Scientist: The target is a terminase small subunit: MAWIRTKENKLYKDAEGNKVDTKDWQNAPVELWNTTTFMEYVAHLNQQKYGRVPINASLQTLRAIMKKDIERFGAEALKIFLEMAVADYRGNARYPTLSYSQARLLYMERFMSVAIEKAQQKAVDEATPQTEYTLEEVVDLF

The starting minibinder is: SASGLSKEEAAEIVEAIRNSDEDPAALQRAFDRLRELAIANGDEENIEFFNKDIDDDDELDGFEERLLRAVRKYRELA

In silico complex, binder last:
Amino acid sequence: MAWIRTKENKLYKDAEGNKVDTKDWQNAPVELWNTTTFMEYVAHLNQQKYGRVPINASLQTLRAIMKKDIERFGAEALKIFLEMAVADYRGNARYPTLSYSQARLLYMERFMSVAIEKAQQKAVDEATPQTEYTLEEVVDLF
Amino acid sequence: SASGLSKEEAAEIVEAIRNSDEDPAALQRAFDRLRELAIANGDEENIEFFNKDIDDDDELDGFEERLLRAVRKYRELA
């Protein structure tokens, strides 16, 4: 993994300070996701479920709102929220995919509190010493 | 007017900027209106800003303040 995020600038950089692809949601730890990473993830969810990606009217305002949401709710909760929203959403002729703006409009009140609870429980579970190593994985470490 | 903001219109845009988490559609309308004003006034600096592609979240620092400066500018032109 080449992703590094510094406290001062919140940028994805490798250990040598070179900027890395912020679109790489597959490899970046979710706590480091920025608005670019989330936009790629929303596109991925829609591509998988509907075979196409949403169209956005303005990327600047969308990014500004999304950045506030990441800061307010945390990246893990926002990721879970989007997964819940896309899973529930049924496309129609007028709105065949679920944009970030539509996910907020339709599901924020219903799903965000649950997503926050799920993110908190996940953090608790990861802090608990219940490592998921198999016996073979432990042996390989030696 | 087509080239400036009335007092009432400016107040609505300021409200939309400050309450964007509660009404994202209002923020989008405010942004679009300011872009129209930049074009109508030939305001090349603001035209560049409103049409800019954002690749990095750091480019969003001061986004709201930047919009508020545009409101003030076009209110003063009215």

How does it sit?

Colleague: The structures and outcomes here are all computed, not measured. Binder P24, L27, F31 and F63 cover a helical patch formed by target Q60, T61, A64 and I65. The binder's loop reaches target N34, T35 and R63, while its D21, D61 and E64 form salt bridges with target R72, K67 and K68, respectively.

Scientist: Is D21V likely to make the binder stickier?

Colleague: Yes, likely stickier, and this mutant becomes the current lead. In the first helix, valine gives up the salt bridge to target R72 but rests against both K68 and R72, keeping the backbone hydrogen bond to R104. Their long hydrocarbon stems may suit a nonpolar neighbor. Elsewhere, binder D56 gains a salt bridge to target R5, and D57 gains hydrogen bonds to target T36.

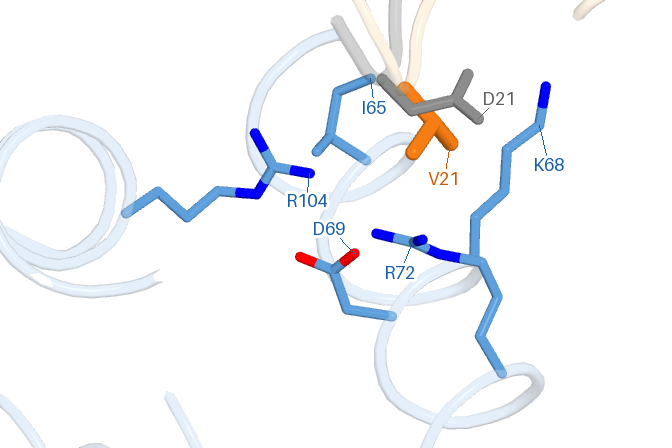
D21V near target K68, R72 and R104, with the old side chain gray, the new one orange and target residues blue. Dashes in these pictures mark polar contacts in a single prediction; the text goes by what most predictions agree on, which may be fewer bonds.

Scientist: Do S20T, D57Q and L60R together gain or lose affinity?

Colleague: They likely lose a great deal, and no reliable binding arrangement emerges. In the lead, S20 hydrogen-bonds to target K68, D57 engages target N34, T35, T36 and R63, and L60 lies against target R63 and K67. Removing an acid and adding arginine beside those positive residues could be costly, though no substitution is isolated.

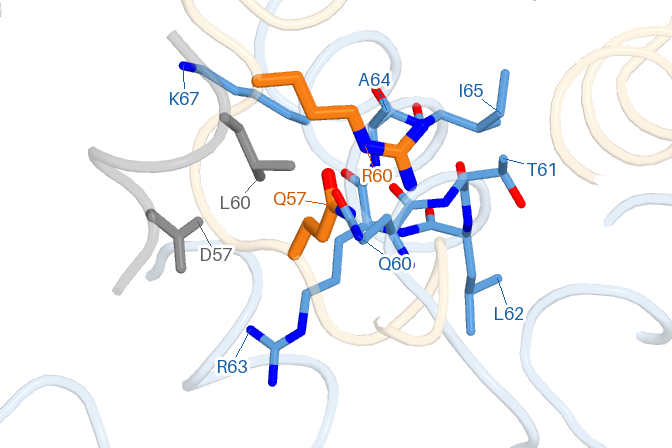
D57Q and L60R overlaid on the earlier pose, near target R63 and K67.

Scientist: Does combining L27T, D56H and D57N weaken the interaction?

Colleague: Yes, severely in the prediction, leaving the binder's placement uncertain. Threonine shortens the second-helix side chain covering target T61 and I65. The loop also loses the charges that pair with target R5 and R63. Any of these could contribute.

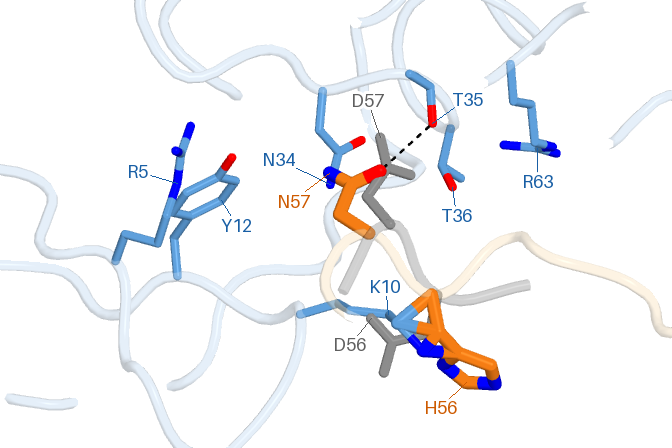
D56H and D57N near target R5, K10, T35, T36 and R63.

Scientist: Should I prioritize F63Q?

Colleague: No, predicted binding falls sharply. The ring in the binder's fourth helix lies against target Q60 and A64, whereas glutamine offers just a hydrogen bond to Q60. Binder D57 also loses its bonds to target T36 and R63, although D55 picks up T36. The new polar contacts seem a poor exchange.

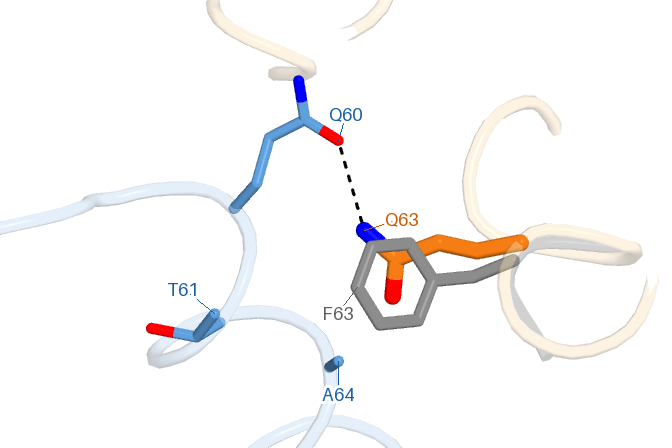
F63Q near target Q60, T61 and A64.

Scientist: With E15A, is binding stronger or weaker?

Colleague: Neither; it is predicted to be about equal, so the lead stands. Neither glutamate nor alanine at this first-helix position makes lasting contact with the target.

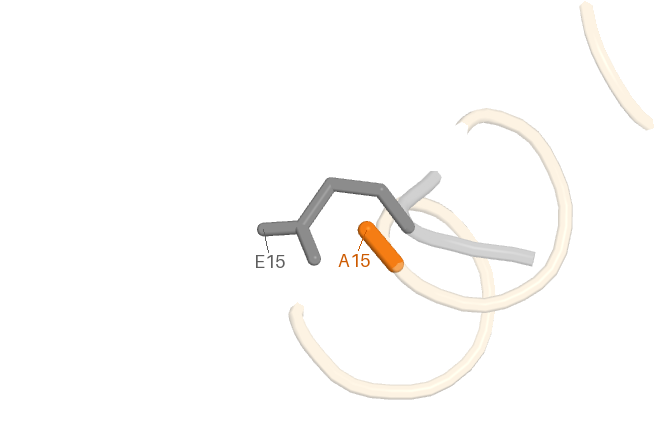
E15A, with no target residue close enough to draw.

Scientist: Is D58E likely to hurt the interaction?

Colleague: No, it probably stays the same, and the lead is kept. The loop aspartate forms a salt bridge with target R5, while the longer glutamate only grazes target Y12. That particular bridge appears dispensable, at least with the negative charge retained.

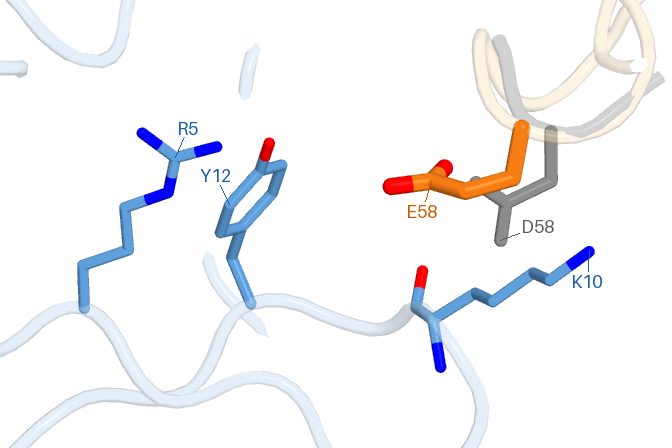
D58E near target R5, K10 and Y12.

Scientist: Would D56Y, D57N and F63L make the binder stickier?

Colleague: No, likely far less sticky, with no dependable fit to the target. The mutant removes the acids facing target R5 and R63, plus the ring against target Q60 and A64. Their separate costs are unknown.

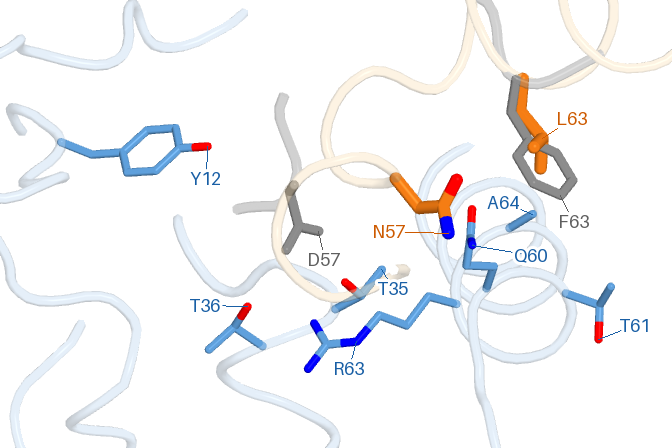
D57N and F63L overlaid on the earlier pose, near target T35, T36, Q60 and A64.

Scientist: Is N46Y likely to gain or lose affinity?

Colleague: Likely neither, so the lead is unchanged. This third-helix position stays out of regular contact with the target as either residue. Binder D56 loses its salt bridge to target R5, apparently at little cost.

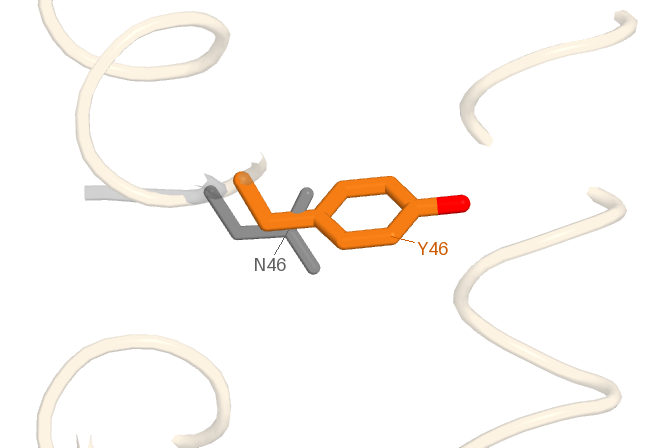
N46Y, with no target residue within drawing range.

Scientist: Does the mutant with V21A, D58R and E64Q weaken the interaction?

Colleague: Yes, it is modelled as much weaker. Alanine keeps the backbone bond to target R104 but loses contact with K68 and R72. Arginine puts a positive charge beside target R5, and glutamine reduces the salt bridge with target K68 to a hydrogen bond. Lost packing and poorer charge matching may both matter.

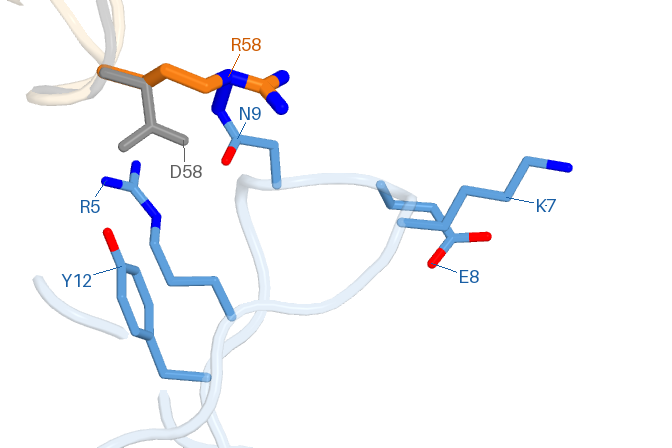
D58R near target R5, K7 and Y12.

Scientist: Is V21P worth prioritizing?

Colleague: No, predicted binding falls. Proline keeps valine's contacts with target K68, R72 and R104, and binder E22 even gains a salt bridge to R72, so the contacts don't explain it. Proline may strain the first helix.

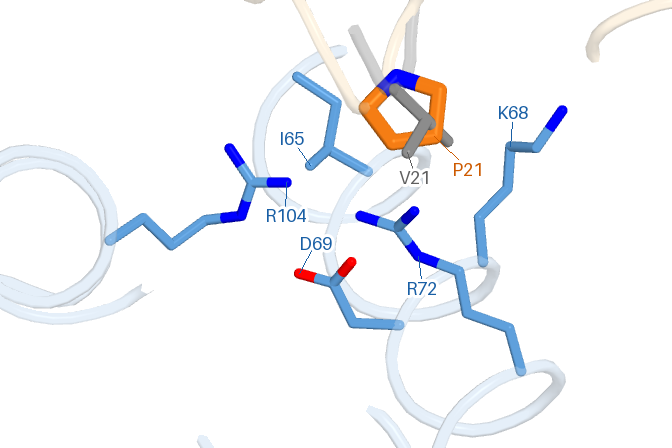
V21P near target K68, R72 and R104.

Scientist: Stronger or weaker with I17T, S20T and D57N?

Colleague: Far weaker by prediction, and the complex is poorly defined. In the lead, I17 brushes target K68 and S20 hydrogen-bonds to it. Asparagine resembles D57 in shape but cannot form its salt bridge with target R63. That makes D57N a suspect, though it is not tested alone.

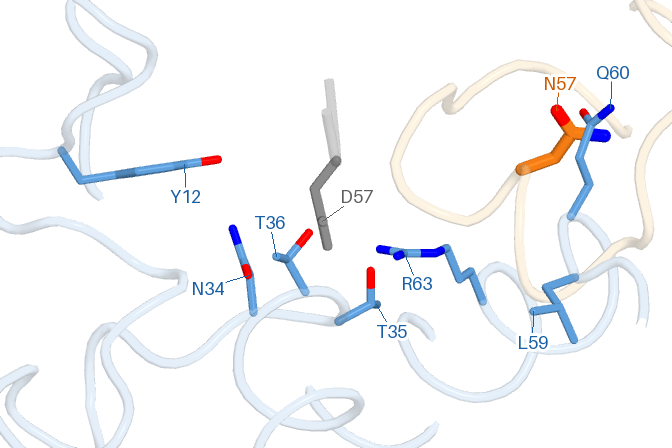
D57N overlaid on the earlier pose, near target N34, T35, T36 and R63.

Scientist: Would F63I hurt the interaction?

Colleague: Yes, it likely hurts a lot. Isoleucine hardly reaches target Q60 and A64. Binder I54 loses its packing with target R63, and D57 loses its bonds to target T36 while gaining a backbone bond to K67. Taken with F63Q, this suggests the site needs the ring's size and shape, beyond mere hydrophobicity.

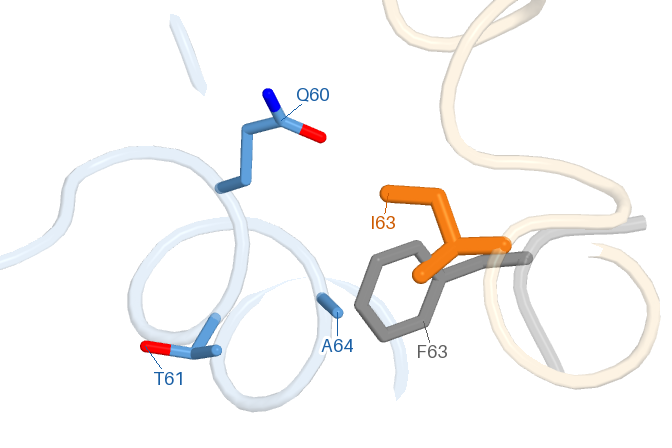
F63I near target Q60, T61 and A64.

Scientist: Are S20G, L27T and D58Q likely to add stickiness?

Colleague: No, the mutant is likely much less sticky, and its position on the target is unresolved. It removes the hydroxyl bonding to target K68, the leucine over T61 and I65, and the charge facing R5. Glycine could also loosen the first helix.

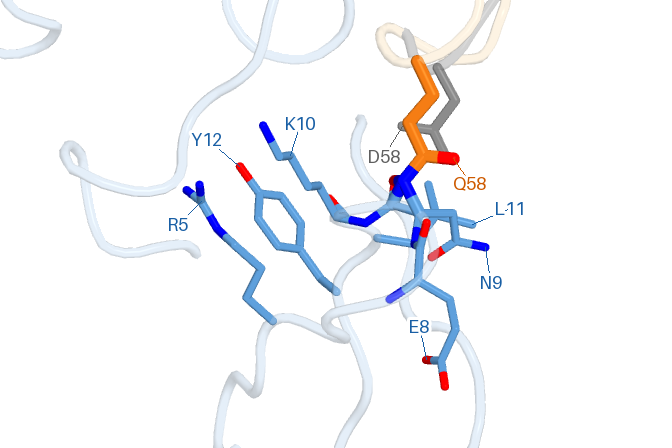
D58Q near target R5, K10 and Y12.

Scientist: How would you assess affinity with D56S, D57K and F63R?

Colleague: A large loss is likely, with no trustworthy docked structure. Serine drops the charge facing target R5, lysine reverses the one facing target R63, and arginine replaces the ring against target Q60 and A64. Adding positive charge against an already basic surface plausibly contributes.

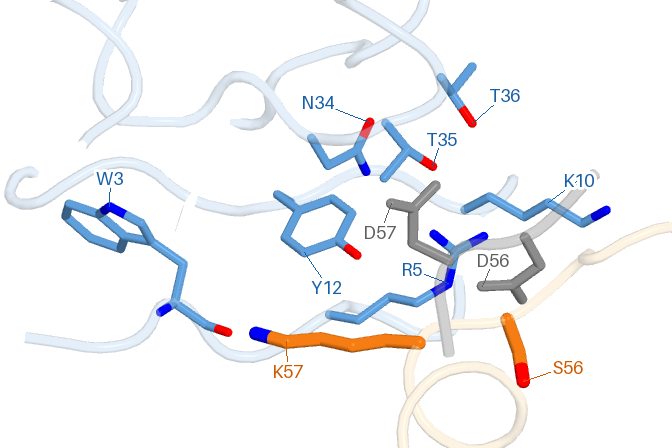
D56S and D57K overlaid on the earlier pose, near target R5, K10, T35 and T36.

Scientist: Do S20Q, K52G and E64D weaken the interaction?

Colleague: No, it is predicted to be essentially unaffected, and the lead stays. Glutamine trades the hydrogen bond to target K68 for packing with I65 and K68. Glycine retains the loop's backbone bond to target Q60, which needs no side chain, and aspartate preserves the salt bridge to K68. Binder D56 again lets go of target R5.

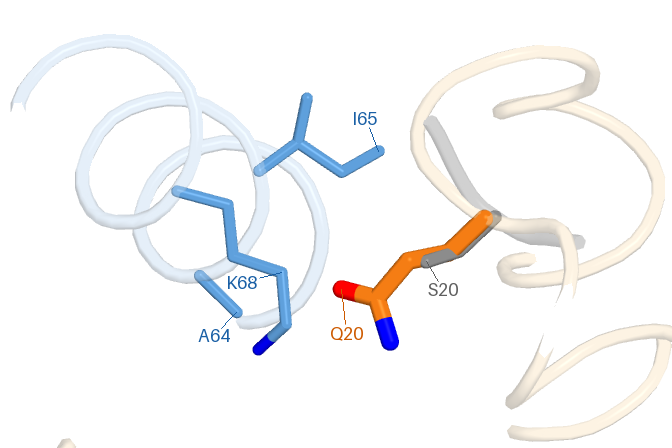
S20Q near target A64, I65 and K68.

Scientist: Should S20Y be a priority?

Colleague: No, binding is expected to fall. Tyrosine replaces the hydrogen bond to target K68 with packing against A64, I65 and K68. However, binder D56 loses target R5 and D57 loses target T36, which D55 contacts instead. The bulky ring may shift the binder enough to disturb its loop.

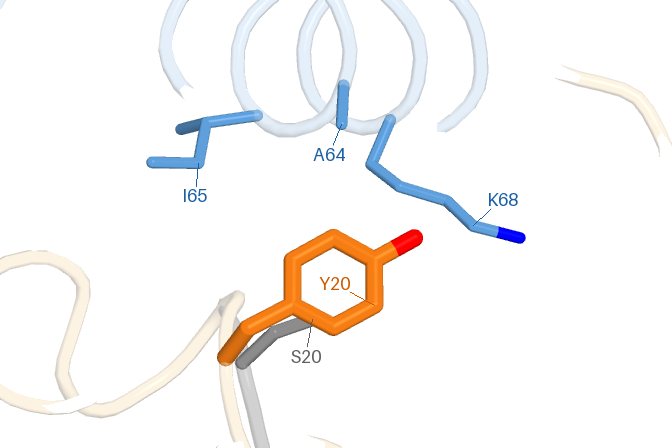
S20Y near target A64, I65 and K68.

Scientist: And with I13A, L27F and E44P, stronger or weaker?

Colleague: Stronger, by prediction, making this the current lead. Phenylalanine keeps leucine's contacts with target T61 and I65 and extends to A64. Binder positions 13 and 44 have no persistent target contact before or after. Fuller coverage of the patch is a plausible cause, but the substitutions come together, so none can take the credit.

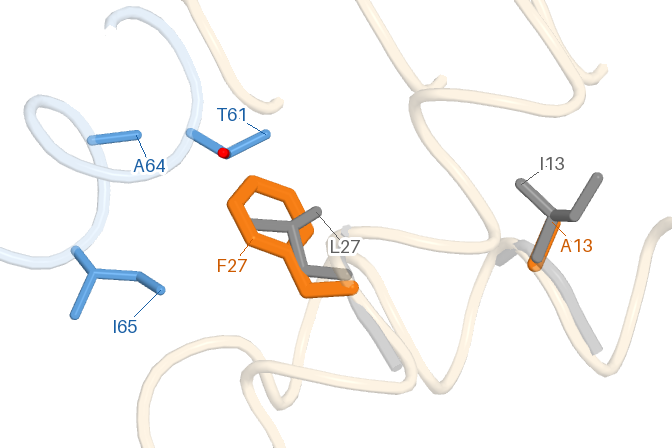
L27F and I13A, with target T61, A64 and I65.

Scientist: Which design is best overall?

Colleague: That one, carrying I13A, D21V, L27F and E44P, is predicted to bind far better than the start: SASGLSKEEAAEAVEAIRNSVEDPAAFQRAFDRLRELAIANGDPENIEFFNKDIDDDDELDGFEERLLRAVRKYRELA

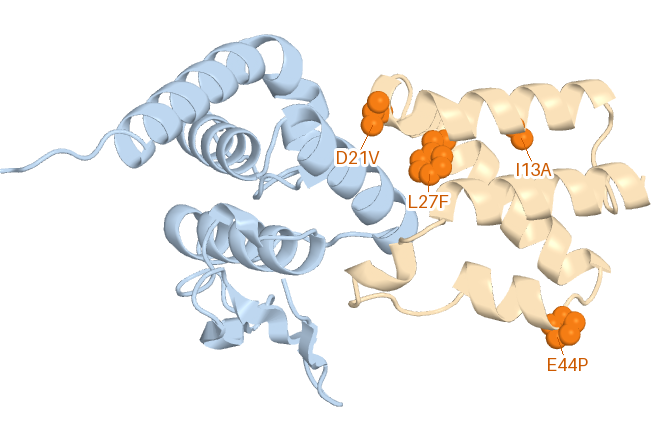
The final complex, target pale blue and binder pale orange, with side chains changed from the start as orange spheres.

Scientist: So what does this target want from a binder?

Colleague: The predictions favor nonpolar coverage of target Q60, T61, A64 and I65, supplied by binder P24, F27, F31 and F63, with the clearest evidence for the ring at 63. At binder 21, they favor valine against target K68 and R72.

Around that patch, they favor acids facing basic residues: binder D56 and D58 toward target R5, D61 toward K67, and an acid at 64 toward K68, though individual bridges to R5 seem expendable. Binder D57, bonding to target T35, T36 and R63, looks worth keeping, although it only ever changes alongside other residues.

They disfavor glutamine or isoleucine at binder 63, proline at 21, tyrosine at 20, and combinations that strip negative charge from the loop or add positive charge to it.